# Redesigning a minibinder against a Ner DNA-binding domain protein

The target is a Ner winged helix-turn-helix DNA-binding domain-containing protein from Rhodospirillales.

Target sequence: MDEASSPRQEDETTADWHPADVLAALKKRGLTLAGLSTSNGYHSTAAGKALKRQWPALERLIAEAIGRKPAEIWPSRYRAMPNASQPEYSDDRSA

Starting binder: SPEEMERRMIRRYISLGRYLANFMPQDDGEEFVELLDKVSSPEEAIKLIVKYARKNDMEIGLAKKLNARVKEKPHLAEAAELIKKYYREN

The predicted pose of the binder on its target:
């Protein structure tokens, strides 16, 4: 029963960014959620939906645009697998 | 044989669908792949692919994603063209 980390630090590392902070970070870099969406082959509303539900591909795109890892922006979504953030579906059937 | 050609088309559709699932929300991608792995006909597979592509805002980028995958795996080209055609017509 050895919990050495302070509650303060866990709170700071476990809190998801507010959507407004994501928008502000993008605006400082001249980017929009709609622009990120369409530049990557999605409808303009897709990246905004990623703020509300787990969507690993768009989370990666937003995080890269901000210069952060997805787990830093959405700790709650990556707590179980902090470095394995996206499902990988492969073709494992041979012809 | 017609049965072998059908099985081949099913496998090609499953391959493209699993690729596309990586661009979907996590819950929809998991649901889609689970259903896709159980299809028994090419018609089932292509309808399912288009259903989930529309559901997940991929209408603008579907052709681009399929074209990119075909560059990597050219044997999927015919299946990719049929998916794009079905998407436009339905």
């Amino acid at each position: 029963m050895d919990e050495a980390s302070s509650p303060r630090q866990e709170d700071e590392t476990t809190a998801d960014w507010h959507p407004a902070d994501v928008l502000a970070a993008l605006k400082k870099r001249g980017l929009t959620l709609a622009g990120l969406s369409t530049s990557n082959g999605y409808h303009s509303t897709a990246a905004g939906k990623a703020l509300k539900r787990q969507w690993p591909a768009l989370e990666r795109l937003i995080a890269e645009a901000i210069g952060r890892k997805p787990a830093e922006i959405w700790p709650s979504r990556y707590r179980a697998m902090p470095n394995a953030s996206q499902p990988e579906y492969s073709d494992d059937r041979s012809a | 044989s017609p049965e072998e050609m059908e099985r081949r088309m099913i496998r090609r559709y499953i391959s493209l669908g699993r690729y596309l699932a990586n661009f979907m929300p996590q819950d929809d991608g998991e649901e889609f792949v689970e259903l896709l792995d159980k299809v028994s006909s090419p018609e089932e597979a292509i309808k399912l692919i288009v259903k989930y592509a529309r559901k997940n805002d991929m209408e603008i980028g579907l052709a681009k994603k399929l074209n990119a995958r075909v560059k990597e795996k050219p044997h999927l080209a015919e299946a990719a063209e049929l998916i794009k055609k079905y998407y436009r017509e339905n």

All structures and effects on binding described here are computed, not measured.

## Trial 1

Q: Binder K65, in helix 4, hydrogen-bonds to the backbone of target N40. What does K65->R do?

A: It is expected to enhance affinity, and gives the working design. Arginine bonds to the backbones of target N40 and G41 and rests against Y42, probably because its broad, flat tip offers more hydrogen-bond donors. Binder R69 also gains a salt bridge to target D91.

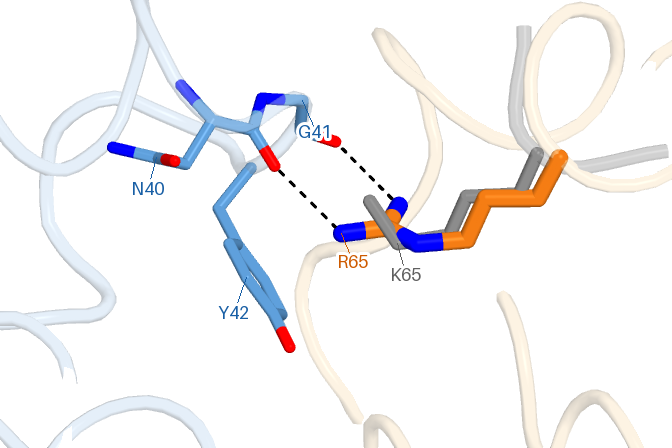
K65->R beside target N40, G41 and Y42, with the old side chain gray, the new one orange and target residues blue. Dashes in these pictures mark polar contacts in a single prediction; the text counts only contacts that most of the models share.

## Trial 2

Q: What about E6->K, Q26->K and E30->K? Binder E6 has no steady contact. In helix 2, Q26 and E30 bond through their backbones to target Q54 and Y89, respectively, and Q26 meets P56.

A: The trio is predicted to boost binding and is kept. Both backbone bonds persist, and K26 adds contact with Q54. Extra positive charge may suit nearby target E88, though no substitution is isolated.

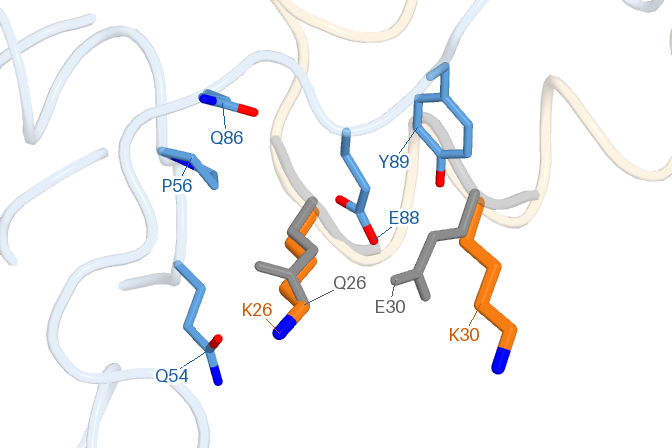
Q26->K and E30->K with target Q54, P56, E88 and Y89.

## Trial 3

Q: Binder Y13, in helix 1, makes no lasting target contact. How does Y13->L fare?

A: Predicted binding is essentially unchanged, so the working design stands. Leucine also stays clear of the target.

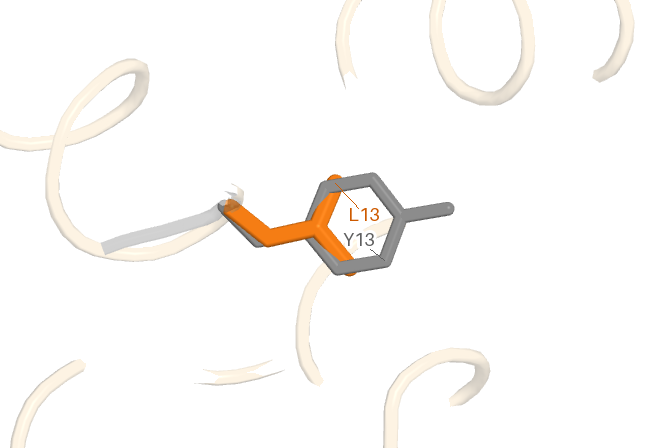
Y13->L, with no target residue near enough to draw.

## Trial 4

Q: What follows from R18->V, P25->W and R65->W? Binder R18, in helix 1, bonds to the backbone of target S90, loop residue P25 lies against R53 and W55, and R65 engages N40 and Y42.

A: The variant is predicted to bind far more weakly and is dropped. It cannot be placed reliably on the target, so its contacts are unknown. Lost arginine bonds or tryptophan's bulk could be responsible.

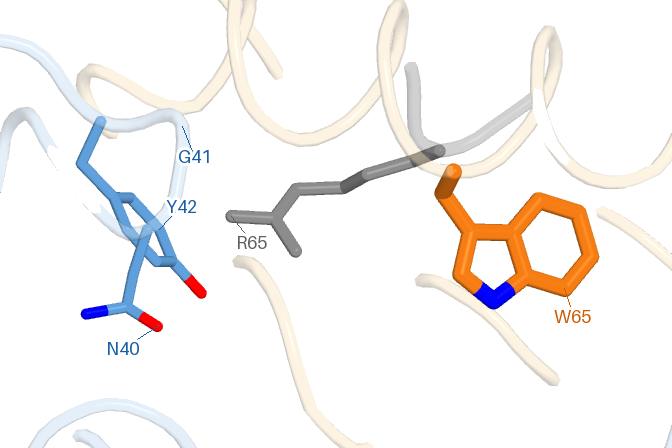
R65->W overlaid on the working design's pose, near target N40, G41 and Y42.

## Trial 5

Q: Binder S15 bonds to target D91, and P25 meets R53 and W55. Loop residue D57 pairs backbones with target H43 and forms a salt bridge with K49. What do S15->K, P25->H and D57->T bring?

A: They are expected to reduce affinity sharply and are discarded. K15 bonds to the backbone of target A95 instead, H25 keeps proline's partners, and T57 holds H43 but loses K49. Binder D28 also releases target R53. These losses may add up.

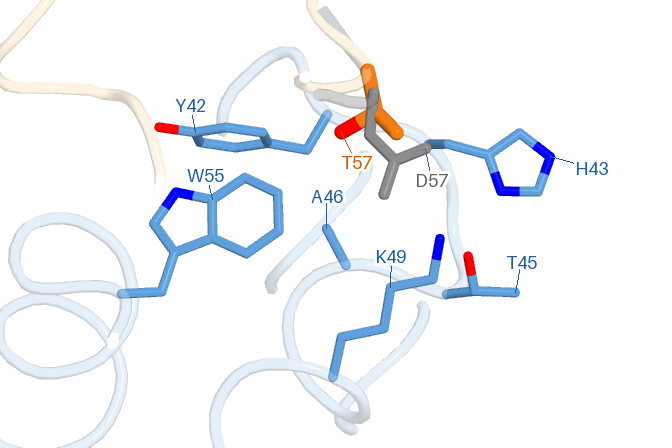
D57->T amid target H43, T45, A46, K49 and W55.

## Trial 6

Q: What happens with G29->A, R65->M and E72->R? Binder G29 grazes target Y89, R65 engages N40 and Y42, and E72 has no steady partner.

A: This set is computed to be unfavorable and is left behind. A29 settles against target Y89, while R72 finds no partner. M65 still meets Y42 but cannot donate a hydrogen bond to N40, a plausible cost.

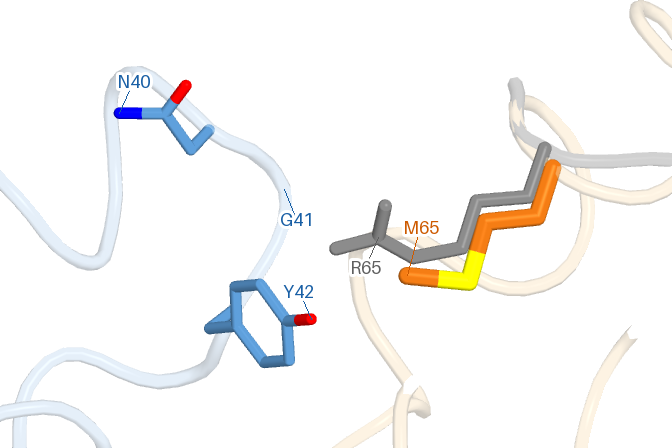
R65->M near target N40, G41 and Y42.

## Trial 7

Q: Binder R18 bonds to target S90, D57 to H43 and K49, and R65 to N40. How do R18->K, D57->A and R65->I compare?

A: They are predicted to diminish binding greatly and are not kept. K18 bridges to target D91 but sits near positively charged R93. A57 retains only unbonded contact with H43, and I65 leaves the interface. Weakening several anchors together probably outweighs the new bridge.

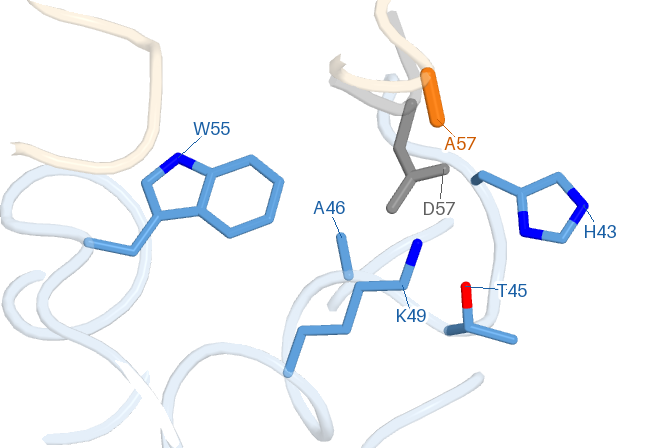
D57->A with target H43, A46, K49 and W55.

## Trial 8

Q: What if Y13->L joins K51->E, E59->D and N67->D? Of these binder residues only E59, in helix 4, reaches the target, brushing H43.

A: The combination is expected to help and becomes the working design. D59 hydrogen-bonds to target H43, while the other new residues stay off the interface. Binder D57 gains target T45, M58 gains Y42 and H75 gains S94. A better overall seating may matter more than any single bond.

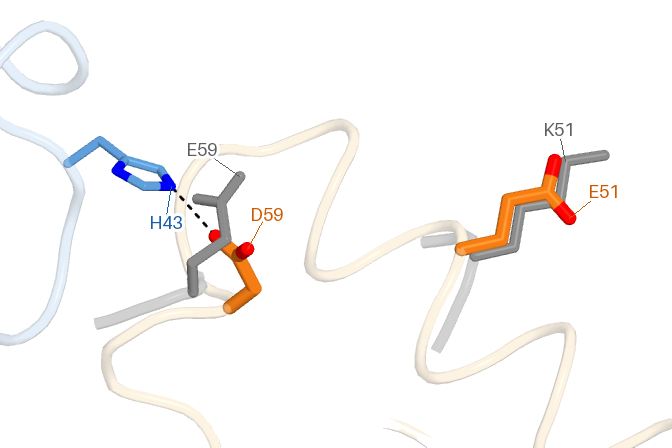
E59->D and K51->E, with target H43.

## Trial 9

Q: Binder M24 skims target W55 and P56, G29 skims Y89, and D57 engages H43, T45, A46 and K49. What is the effect of M24->L, G29->M and D57->N?

A: Weaker binding is predicted, so the working design stays. L24 changes little and M29 leans on target Y89. N57 touches only H43, without the backbone bond, and binder D27 loses its bridge to target R53. The thinner contact at 57 is a likely contributor.

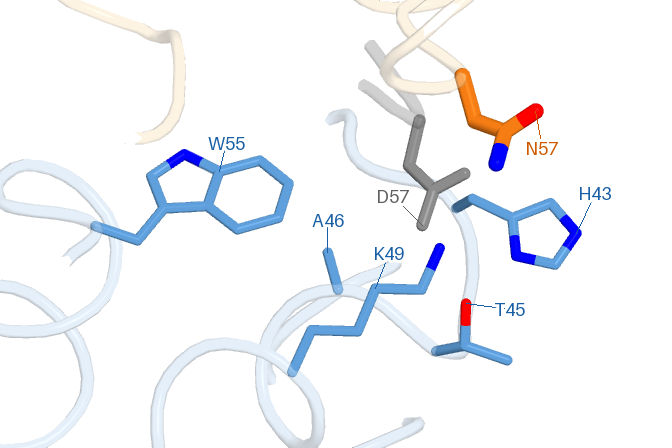
D57->N beside target H43, T45, A46 and K49.

## Trial 10

Q: What comes of I14->A, K26->E, D28->S and G61->Y? Binder I14 has no steady partner, K26 meets target Q54 and P56, D28 bridges to R53, and G61 pairs backbones with G41.

A: They are computed to be highly unfavorable and are set aside. A14 stays unengaged and E26 keeps its partners, but S28 loses the salt bridge. Y61 touches target G41 without the backbone bond, suggesting that a large ring obstructs the close approach glycine allows.

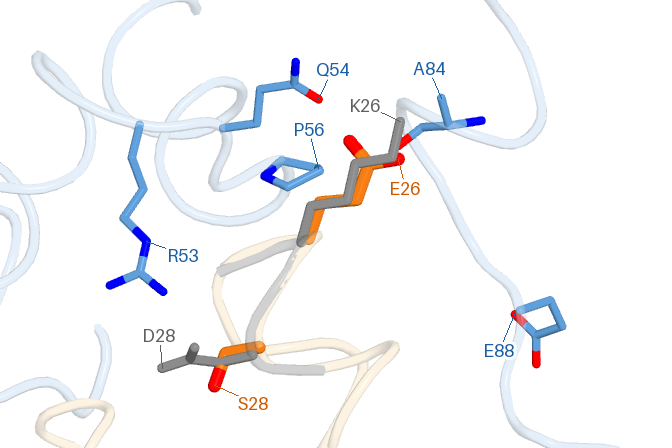
K26->E and D28->S with target R53, Q54, P56 and E88.

## Trial 11

Q: Binder R12 bonds to the backbone of target A95, D57 engages H43, T45, A46 and K49, and Y87 is off the interface. Where do R12->H, D57->M and Y87->L lead?

A: This variant is predicted to bind more tightly and is carried forward. H12 only brushes target S94, and L87 has no partner. M57 gives up aspartate's side-chain bonds but keeps the H43 backbone bond and nestles among H43, A46, K49 and W55. Nonpolar filling of this patch may explain the gain, though it is not tested alone. Binder D37 also bridges to target R93.

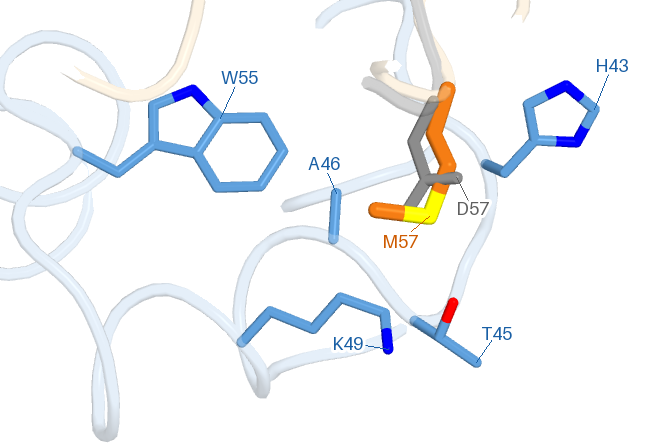
D57->M among target H43, A46, K49 and W55.

## Trial 12

Q: How about I14->L, P25->M and D27->E? Binder I14 grazes target R93, P25 meets R53 and W55, and D27 bridges to R53.

A: Little change in affinity is expected, and none is adopted. M25 additionally reaches target K49, but L14 has no steady contact, and neither E27 nor binder D28 bridges to R53. Added packing may offset the lost charge pairs.

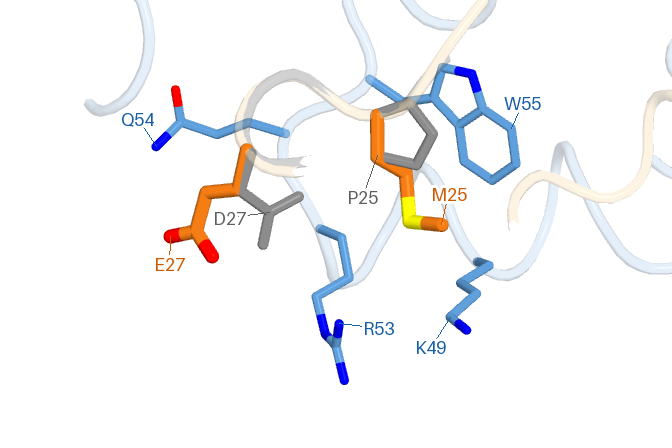
P25->M and D27->E with target K49, R53 and W55.

## Trial 13

Q: Binder R11 skims target A95, K26 holds Q54, and I60 lies against Y42 and H43. What results from R11->P, K26->R and I60->M?

A: The computed effect is neutral, leaving the working design in place. R26 adds a hydrogen bond to target Q54 and a salt bridge to E88, while P11 and M60 lack steady contacts. Binder N56 takes over the H43 backbone bond from M57, so gains and losses may cancel.

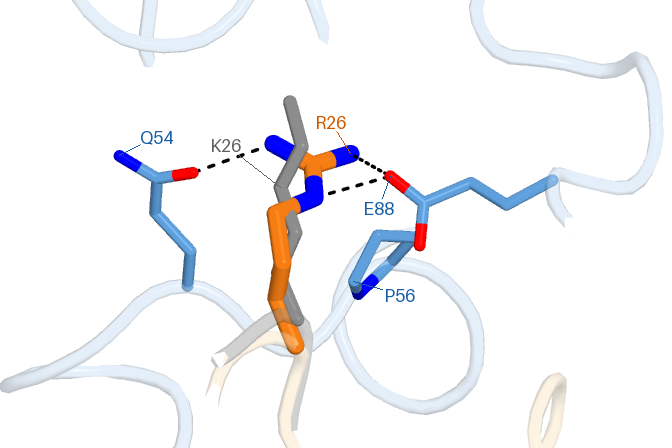
K26->R near target Q54, P56 and E88.

## Trial 14

Q: What do M24->F, K30->S and D59->N change? Binder M24 brushes target W55 and P56, K30's backbone bonds to Y89, and D59 bonds to H43.

A: Predicted binding stays about level, and they are not retained. F24 remains peripheral, S30 adds a side-chain bond to target Y89, and N59 releases H43. Binder R54 and N56 bond to H43 as M57 lets go, perhaps compensating.

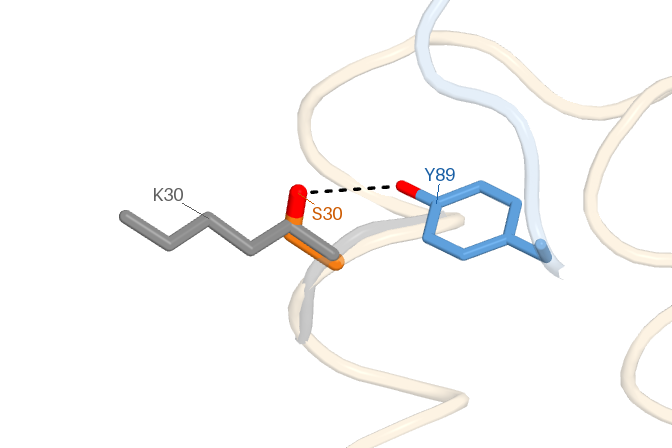
K30->S next to target Y89.

## Trial 15

Q: Binder R11 grazes target A95, N22 bonds to the backbones of E88 and Y89, G29 skims Y89, and I60 meets Y42 and H43. What about R11->F, N22->L, G29->Y and I60->Q?

A: They are expected neither to help nor to hurt appreciably, and the working design stands. F11 and Q60 lack steady partners. L22 and Y29 both press against target Y89, which may make up for asparagine's lost bonds.

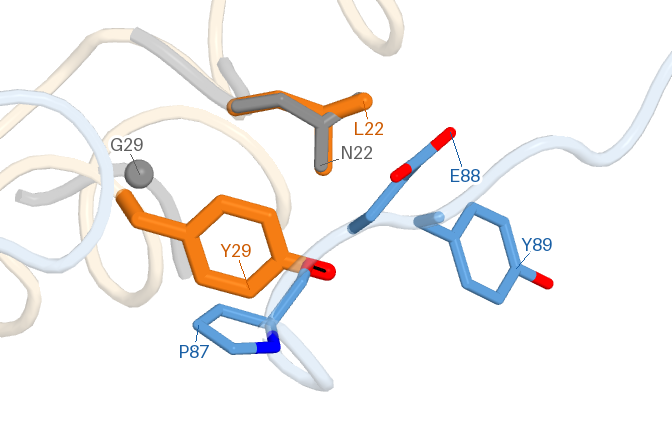
N22->L and G29->Y with target P87, E88 and Y89.

## Trial 16

Q: How do P25->Y, M57->N and M58->I fare? Binder P25 meets target R53 and W55, M57 fills the patch between H43 and W55, and M58 touches Y42.

A: They are expected to hurt badly and are dropped. Y25 and I58 keep their partners, but N57 merely grazes target H43 and K49, losing the backbone bond. The vacated patch is a likely cause, although a ring at 25 may share the blame.

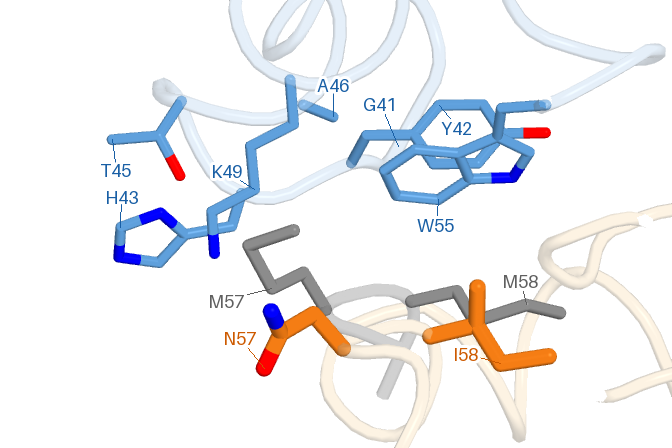
M57->N and M58->I with target Y42, H43, K49 and W55.

## Trial 17

Q: Binder D27 forms a salt bridge with target R53. What does D27->E do alone?

A: Predicted affinity hardly moves, so aspartate stays. Glutamate makes the same bridge, suggesting that either acid fits, though binder D37 loses its bridge to target R93.

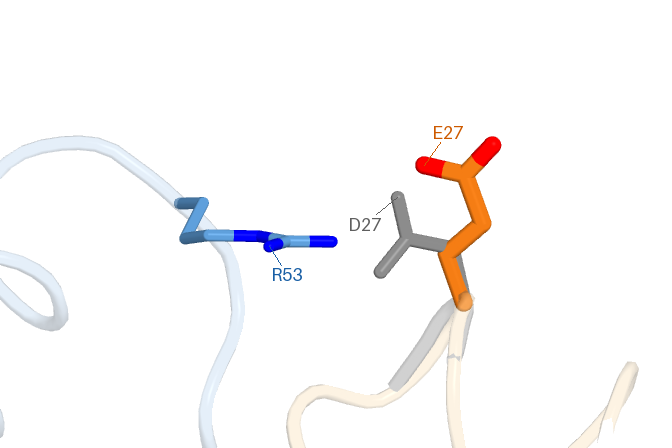
D27->E beside target R53.

## The resulting design

The best design comes from trial 11 and combines the substitutions of trials 1, 2, 8 and 11. It is predicted to bind far more tightly than the starting binder.

Final binder: SPEEMKRRMIRHLISLGRYLANFMPKDDGKEFVELLDKVSSPEEAIKLIVEYARKNMMDIGLAKRLDARVKEKPHLAEAAELIKKYLREN

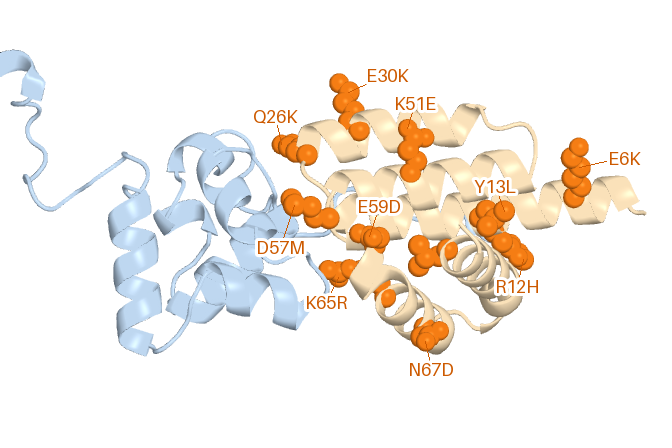
The final complex, with the target pale blue, the binder pale orange and side chains that differ from the start as orange spheres.

## What this target wants

The predictions favor arginine at binder position 65, bonding to the backbone of target N40 and resting against Y42. This is the only gain traced to a single substitution. They also favor methionine at 57, filling the patch of target H43, A46, K49 and W55, and glycine at 61, pairing backbones with G41.

In the favored design, binder P25 lies against target R53 and W55, acids at 27 and 28 face R53, and K26 pairs backbones with Q54. Binder A21, N22, K30 and V33 surround target Y89, while S15 and R18 hold D91 and S90. Positions 13, 22, 27, 30, 59 and 60 tolerate some change.

The predictions argue against nonpolar residues at 65, alanine, threonine or asparagine at 57, aromatic rings at 25 or 61, and replacing R18. Each appears only alongside other substitutions, so these warnings are inferences.